# An antibody Fv against a Cupriavidus response regulator

The starting design is an antibody Fv that sits with loops from both chains against a response regulator from Cupriavidus, or possibly one domain of it. All structures and outcomes here are computed by a prediction model, so real binding may differ.

The target: MAVTTPSIRILVVDDHIESGEALTLYLRTQGVDAQSVDSGDAAIGLIDDWLPDVVILDINMPDRDGFSTAAELRRSKRGSDFVIVALTALDEALVRRHAKEFDGYCRKGTRPSSLLTLLASFVVG

The starting Fv: VH: EVQLQQSGPELVKPGASVKISCKASGYFIIIFRSNWVKQSHGKSLEWIGDISTNRGDTSYNQKFKARATLTVDKSSSTAYMELRSLTSEDSAVYYCVKFRPSSRDRPPFHVWGTGTTVTVSS VL: DIVMTQSPASLAVSLGQRATISCRASKSLLYKGRNYLHWYQQKPGQPPKLLIYLASNLQSGVPVRFSGSGSGTDFTLNIHPVEEEDVATYYCQHIYDRPTTFGSGTKLEIK

Here is the predicted structure of the unmutated complex.
């Protein structure tokens, strides 16, 4: 996957702060304009000010889970203008059956390079 | 460099249909929604609708909803607009447009296709 | 639908002078501190080219003699000084909601 200028903007949403920050730092080494937030509510509050191209969203979060977060993100003013990738231990088929809001799926615990491969699937050239 | 190449000009009869293609090339272009815009000679631009390449969800201008169908082929990065029941008022240039919305600290990304001229003639 | 009213329909300006183009929306385009309005330039045989985004921000590669101002319902595109290459039709567009709509255009000519 090639991540070049103009830089793609990615929001990482993960209640495990250290994991979200580690992924964000990895993405930045790949030239991505990335930041992380630790809750669905924080993501919803940020989206209008810092509009990402991709939201990487952990499904299992304590207060507002990823399904609820994705639904609310899609209802925002620009909610149809970004890709949402589910980051989860759940099966992709199960995630897609529960929510149509997601554009992609990445299994939790895989290498960060697998996520870059998924992101590349949104580029054709 | 991101490019949108549209299919060539169409000459069709009233009552017929036309299907216009828009092939995208370039980095991350597929993540942006494909928009379609009509421009009649001597008239302003009209938004027809848009479609997500990834989910296939659509939004339509109600003016066109009954006669327009937007589709995508994700594997070829090609968006399509079909317009049915054509009249002379449909003679226009049709553009596909991809853009990334802007934010406070980032300009939008706008790419317009080459345009497809449709002429409806009896 | 939000109606975009653009004036004048045509404008003739001497080289080096100021061109002023107005755009009025039937509904406020202001949302969370941003005005969801774009300005475009279109030369014959070409697709529109983005000049100004979110009412006042200059798109990359666009000369600084183009500027946008206004808020809410009333917006202005200024070109100063006008140069020969600026002969074109200019459009405003709201991107506040769907359907997005455009002004009817202003044709700029050199007199």
């Amino acid at each position: 996957m090639a991540v070049t200028t103009p830089s793609i903007r990615i929001l990482v949403v993960d209640d495990h702060i250290e994991s979200g920050e580690a992924l964000t730092l990895y993405l930045r080494t790949q030239g991505v304009d990335a930041q992380s937030v630790d809750s669905g509510d924080a993501a919803i509050g940020l989206i209008d000010d810092w509009l990402p191209d991709v939201v990487i969203l952990d499904i299992n979060m304590p207060d507002r889970d990823g399904f609820s977060t994705a639904a609310e993100l899609r209802r925002s003013k620009r909610g149809s203008d970004f890709v949402i990738v589910a980051l989860t231990a759940l099966d992709e088929a199960l995630v897609r059956r529960h929510a149509k809001e997601f554009d992609g799926y990445c299994r939790k615990g895989t290498r960060p390079s697998s996520l870059l491969t998924l992101l590349a699937s949104f580029v054709v050239g | 460099e991101v490019q949108l190449q549209q299919s060539g000009p169409e000459l069709v009869k009233p009552g017929a249909s036309v299907k216009i293609s828009c092939k995208a090339s370039g980095y991350f272009i597929i993540i942006f929604r494909s928009n379609w815009v009509k421009q009649s000679h001597g008239k302003s631009l009209e938004w027809i609708g848009d479609i997500s390449t990834n989910r296939g969800d659509t939004s339509y201008n109600q003016k066109f909803k009954a006669r327009a169908t937007l589709t995508v082929d994700k594997s070829s990065s090609t968006a399509y607009m079909e317009l049915r029941s054509l009249t002379s008022e449909d003679s226009a240039v049709y553009y596909c447009v991809k853009f990334r919305p802007s934010s406070r600290d980032r300009p939008p990304f706008h790419v317009w296709g080459t345009g497809t001229t449709v002429t409806v003639s009896s | 639908d939000i109606v975009m009213t653009q004036s004048p329909a045509s404008l003739a300006v001497s080289l080096g002078q100021r061109a002023t183009i107005s755009c009025r929306a039937s509904k406020s385009l202001l949302y969370k501190g941003r005005n969801y309005l774009h300005w475009y330039q279109q030369k014959p045989g070409q697709p529109p080219k983005l000049l100004i985004y979110l009412a006042s921000n200059l798109q990359s590669g666009v000369p600084v003699r183009f500027s946008g101002s206004g808020s809410g319902t009333d917006f202005t595109l200024n070109i100063h000084p006008v140069e020969e290459e600026d002969v074109a039709t200019y459009y405003c567009q709201h991107i506040y909601d769907r359907p997005t709509t455009f002004g009817s255009g202003t044709k700029l000519e050199i007199k």

Numbering runs sequentially along each chain and follows no antibody scheme. Heavy-chain CDR1 lies on a hydrophobic patch formed by the target's Val83, Phe122 and Val123, while Arg55 in heavy-chain CDR2 pairs with target Asp103. Heavy-chain CDR3 covers the target's Arg9, Asp49, Leu51 and Asp53, and the light chain meets its Asp48, Lys77 and Arg78. Each round edits the incumbent, the best design so far.

## Around the heavy-chain loops

Does heavy-chain G26Y impair binding? No, predicted binding is left about intact, and the incumbent stays. Gly26 only brushes target Gly125, and the tyrosine only brushes target Thr5. Nearby, heavy-chain Phe28 gains packing on target Thr5 while heavy-chain Ile30 loses it on target Phe122. The ring probably has little to grip at this edge.

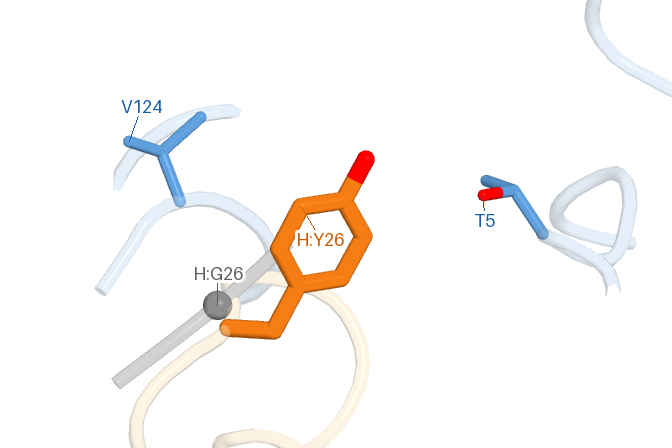
Heavy-chain G26Y near target Thr5 and Val124, with the old side chain gray, the new one orange and target residues blue. Only one of the repeated predictions is pictured each time, with dashes for its possible hydrogen bonds; a bond that most other predictions lack is treated as absent in the text.

What is the best estimate for heavy-chain R55W/light-chain I95W: stronger, weaker or preserved binding? Far weaker, by this estimate, and the pair is dropped. Arg55 had a salt bridge to target Asp103, and Ile95 a backbone hydrogen bond to target Arg78. The model cannot place the edited Fv reliably, so lost charge and added bulk are only possible causes.

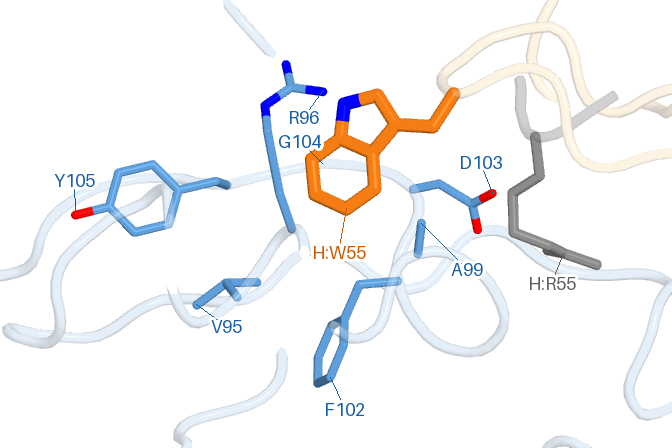
Heavy-chain R55W with target residues including Arg96, Phe102 and Asp103.

Is heavy-chain R55E/S102R bad news for binding? Yes, predicted binding suffers badly, and again no dependable arrangement emerges. Glutamate might suit nearby target Arg74, but would repel target Asp103. The other edit puts a long, charged side chain where serine grazed target Leu51. Both heavy setbacks remove Arg55, which suggests it matters, though neither tests it alone.

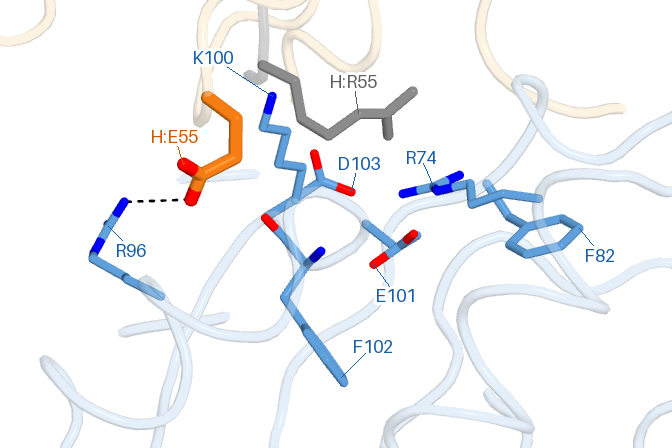
Heavy-chain R55E with target residues including Arg74, Lys100 and Asp103.

Would heavy-chain R33Y/D105E improve, impair or maintain binding? It likely impairs it, so the incumbent stands. Tyr33 keeps the arginine's packing on target Ser80 and adds a hydrogen bond, but Glu105 gives up the aspartate's salt bridge to target Arg9. Light-chain Ile95 also loses its bond to target Arg78, and light-chain Arg98 its bonds to target Ser80 and Asp81. The cost may lie in that wider disturbance.

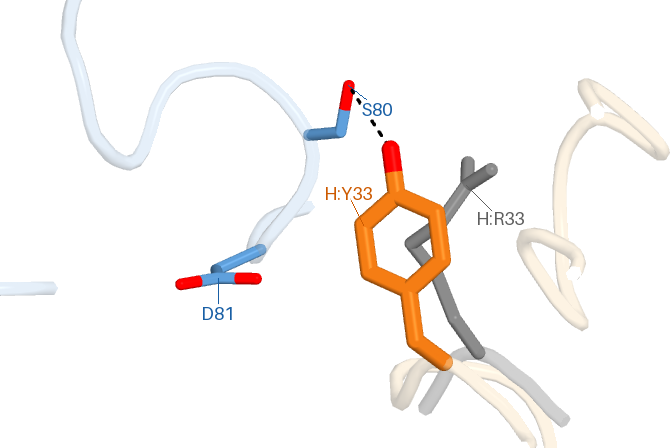
Heavy-chain R33Y beside target Ser80 and Asp81.

Does heavy-chain R104K harm binding? No, the prediction hardly moves, and the arginine stays. It forms a salt bridge with target Asp49, whereas lysine finds no lasting contact. The bridge seems dispensable, perhaps because light-chain Arg34 also pairs with that aspartate.

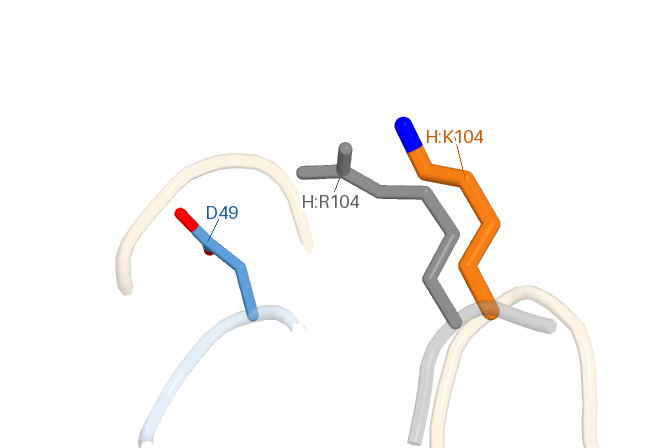
Heavy-chain R104K near target Asp49.

## The basic loop and the hydrophobic patch

Should we expect light-chain Y36E to strengthen, weaken or preserve binding? It strengthens it, by this estimate, and gives a new incumbent. Tyrosine rested against target Arg78, while glutamate forms salt bridges with both target Lys77 and Arg78. Heavy-chain Pro101 also comes to lie against that arginine. Matching the loop's positive charge apparently outweighs some heavy-chain packing lost on target Phe122.

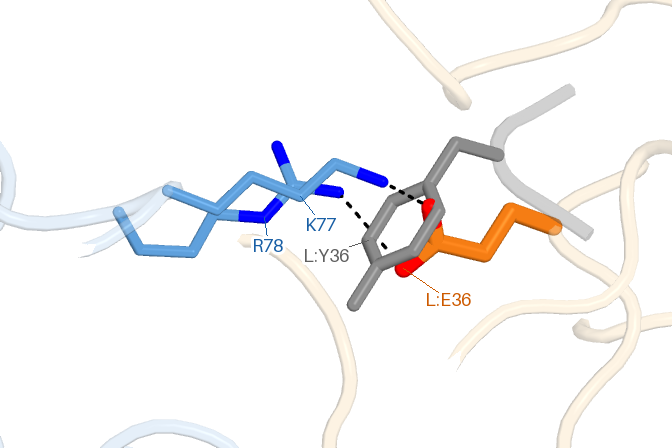
Light-chain Y36E beside target Lys77 and Arg78.

Does heavy-chain F28I spell trouble for binding? No, the predicted news is neutral, and Phe28 remains. Phenylalanine skims target Val123 and Val124, and isoleucine skims those and Gly125. With such light contact, the shape of the side chain probably counts for little.

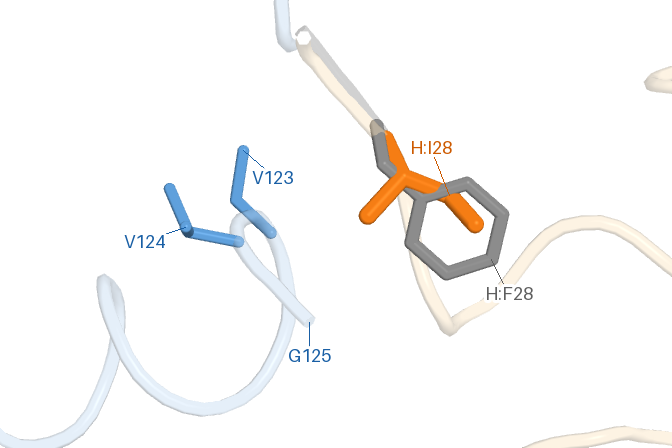
Heavy-chain F28I near target Val123, Val124 and Gly125.

Will heavy-chain N54V/F109Y improve, impair or maintain binding? It likely improves it, and both edits join the incumbent. Asn54 was hydrogen-bonded to target Asp103; valine instead nestles against the target's Val83, Asp103 and Phe122. Heavy-chain Ile31 regains target Phe122, although heavy-chain Arg100 loses its salt bridge to target Asp53. Position 109 touches target Pro6 with either ring. Better hydrophobic coverage is a plausible explanation, but the two edits are not tested separately.

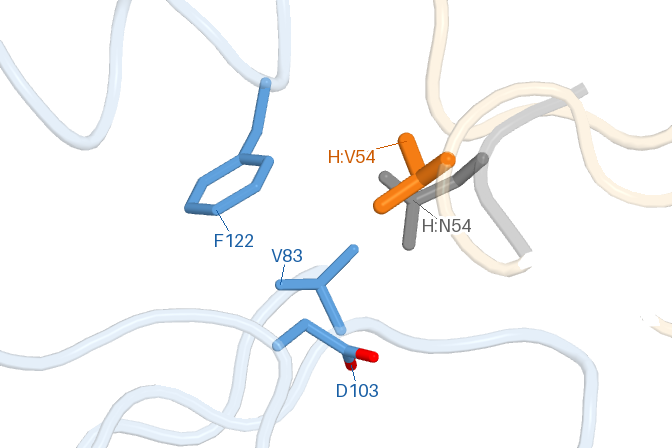
Heavy-chain N54V with target Val83, Asp103 and Phe122.

## Around target Arg9 and the chain ends

Does heavy-chain S52G/D105G impair binding? No, predicted binding improves, and both glycines are carried forward. Position 52 has no stable target contact before or after, and Gly105 gives up the salt bridge to target Arg9. In exchange, the backbone of heavy-chain Arg104 bonds to that arginine, and heavy-chain Ser103 bonds to the backbone of target Leu51. Glycine's flexibility may let CDR3 settle more snugly, though this round cannot divide the credit.

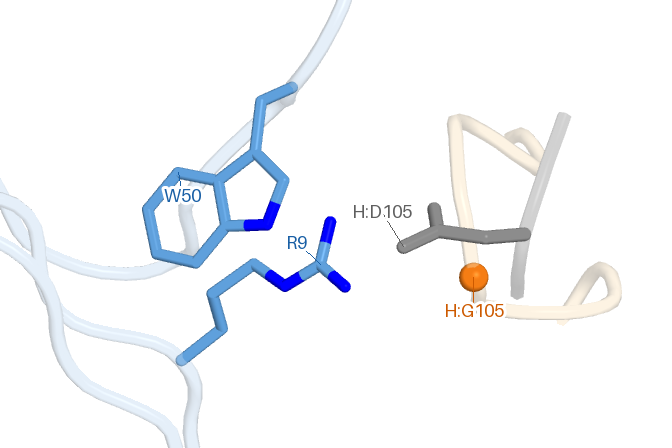
Heavy-chain D105G near target Arg9 and Trp50.

What is your estimate for heavy-chain I29F: stronger, weaker or unchanged binding? Weaker, by the model's estimate, so Ile29 stays. Isoleucine lies against target Ile8, and phenylalanine reaches target Thr5 and Val123 as well. The contacts do not explain the decline, a reminder that touching more need not mean fitting better.

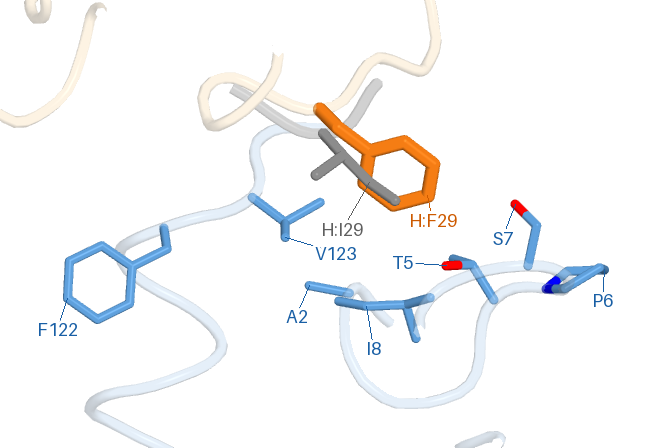
Heavy-chain I29F among target residues including Thr5, Ile8 and Val123.

Is heavy-chain I30F bad news for binding? Yes, predicted binding falls sharply, and the edit is discarded. Ile30 packs against target Phe122 and Val124 and shares a backbone hydrogen bond with the former. Phenylalanine keeps only the Val124 contact, and heavy-chain Phe28 loses its own backbone bond to that valine. The larger ring probably pries CDR1 away from its pairing with the target's C-terminal backbone.

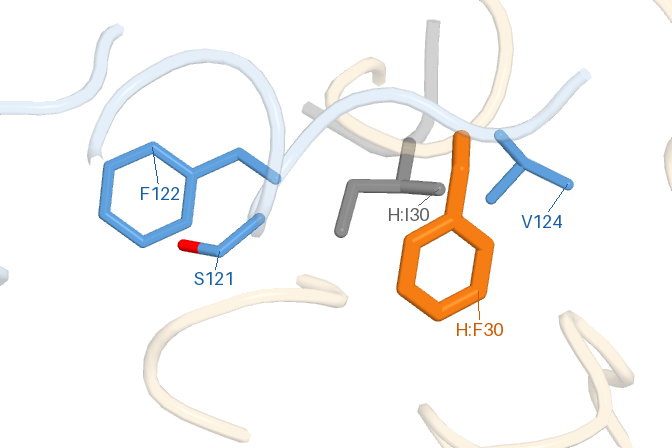
Heavy-chain I30F beside target Ser121, Phe122 and Val124.

## The light-chain loops and their heavy-chain neighbours

Would light-chain I95N improve, impair or maintain binding? It likely maintains it, leaving the incumbent in place. Either residue bonds to target Arg78 through its backbone, which may be why this similarly sized replacement is tolerated. Salt bridges from light-chain Lys32 to target Asp48 and from light-chain Glu36 to target Lys77 disappear at little apparent cost.

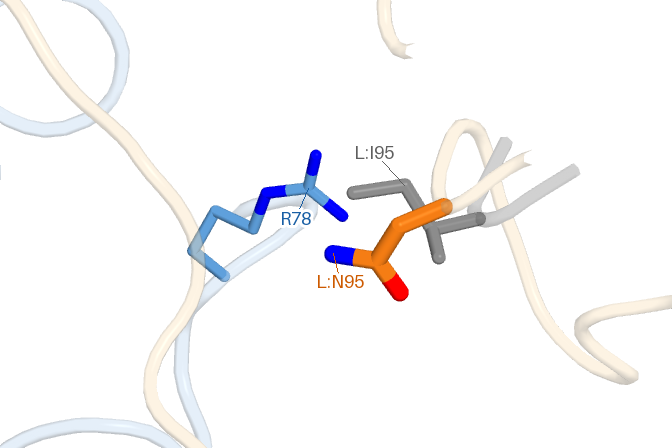
Light-chain I95N beside target Arg78.

Does heavy-chain G105P/light-chain Y31D impair binding? Yes, predicted binding is impaired, and neither edit is kept. Tyr31 hydrogen-bonds to target Asp48 and packs against it and Lys77. Aspartate trades this for a salt bridge to the lysine, bringing negative charge near target Asp48. Proline, like glycine, only grazes target Arg9, but heavy-chain Arg104 loses its backbone bonds to target Arg9 and Asp49. A stiffer loop, the missing ring or both could be responsible.

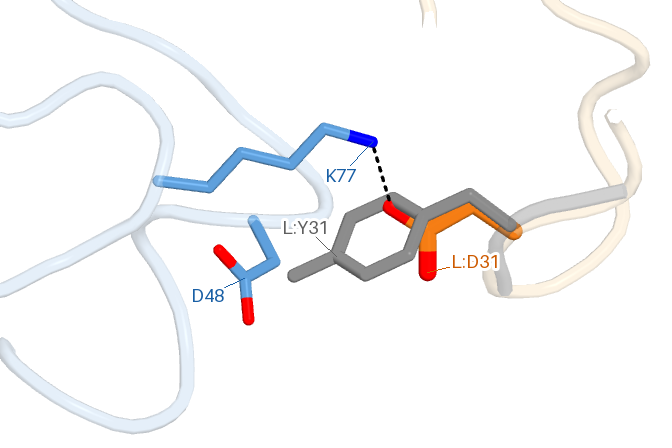
Light-chain Y31D with target Asp48 and Lys77.

Is heavy-chain G105D expected to strengthen, weaken or preserve binding? It weakens it, by this estimate, so glycine stays. The salt bridge to target Arg9 returns, but heavy-chain Ser103 lets go of target Leu51, and heavy-chain Arg104 loses its backbone bond to target Arg9. This reversal isolates position 105: with Gly52 present, the model prefers glycine to aspartate. The loop's fit seems worth more than the charge pair.

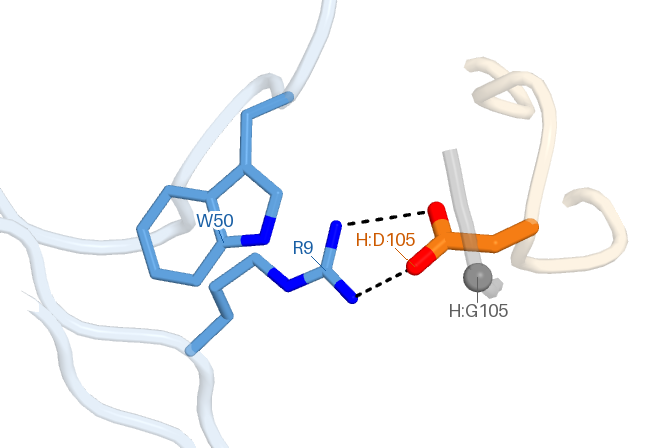
Heavy-chain G105D near target Arg9 and Trp50.

Does heavy-chain Y27E/S103T mean bad news for binding? Yes, predicted binding suffers, and the incumbent holds. Tyr27 lies against target Thr5 and Gly125, whereas glutamate scarcely reaches Thr5, and heavy-chain Phe28 loses its backbone bond to target Val124. Thr103 keeps the serine's hydrogen bonds to target Arg9 and Leu51 but loses contact with target Trp50. Either loosening could account for the result.

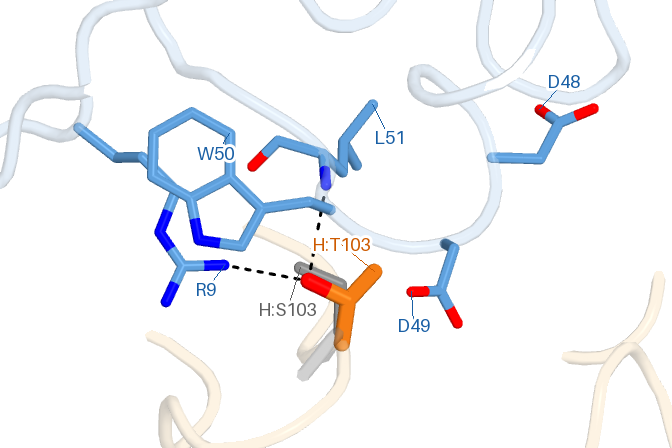
Heavy-chain S103T with target Arg9, Asp48, Asp49, Trp50 and Leu51.

## The whole interface

The best design combines light-chain Y36E with heavy-chain S52G/N54V/D105G/F109Y. Its predicted binding is far better than the starting design's, and its interface is modelled with confidence.

Its sequence: VH: EVQLQQSGPELVKPGASVKISCKASGYFIIIFRSNWVKQSHGKSLEWIGDIGTVRGDTSYNQKFKARATLTVDKSSSTAYMELRSLTSEDSAVYYCVKFRPSSRGRPPYHVWGTGTTVTVSS VL: DIVMTQSPASLAVSLGQRATISCRASKSLLYKGRNELHWYQQKPGQPPKLLIYLASNLQSGVPVRFSGSGSGTDFTLNIHPVEEEDVATYYCQHIYDRPTTFGSGTKLEIK

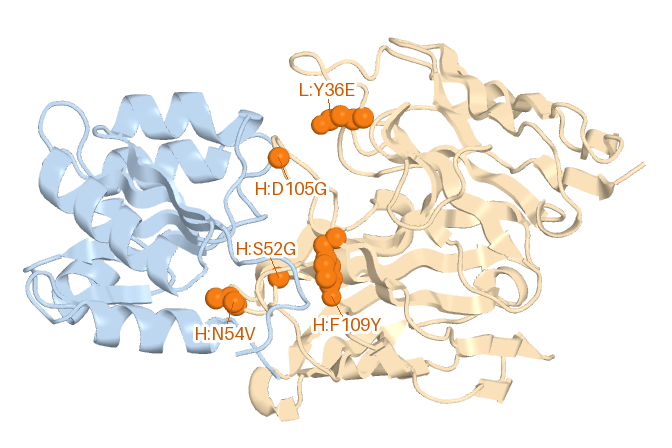
The final complex, with the target pale blue, the binder pale orange and side chains that differ from the start as orange spheres.

At the target's hydrophobic patch and chain ends, the predictions favor compact, branched side chains: heavy-chain Ile29, Ile30 and Ile31, and probably Val54. They disfavor phenylalanine at heavy-chain 29 and especially 30, where it disrupts the backbone pairing with target Phe122 and Val124.

Among the charges, they favor an acid at light-chain 36, facing target Lys77 and Arg78. Heavy-chain Arg55, opposite target Asp103, is best kept, as are heavy-chain Tyr27 and light-chain Tyr31, although the evidence for these comes from paired edits.

Near target Arg9, they favor glycine at heavy-chain 105, with heavy-chain Ser103 and Arg104 hydrogen-bonded to the target. The trade to avoid there is a salt bridge gained at the expense of the loop's fit.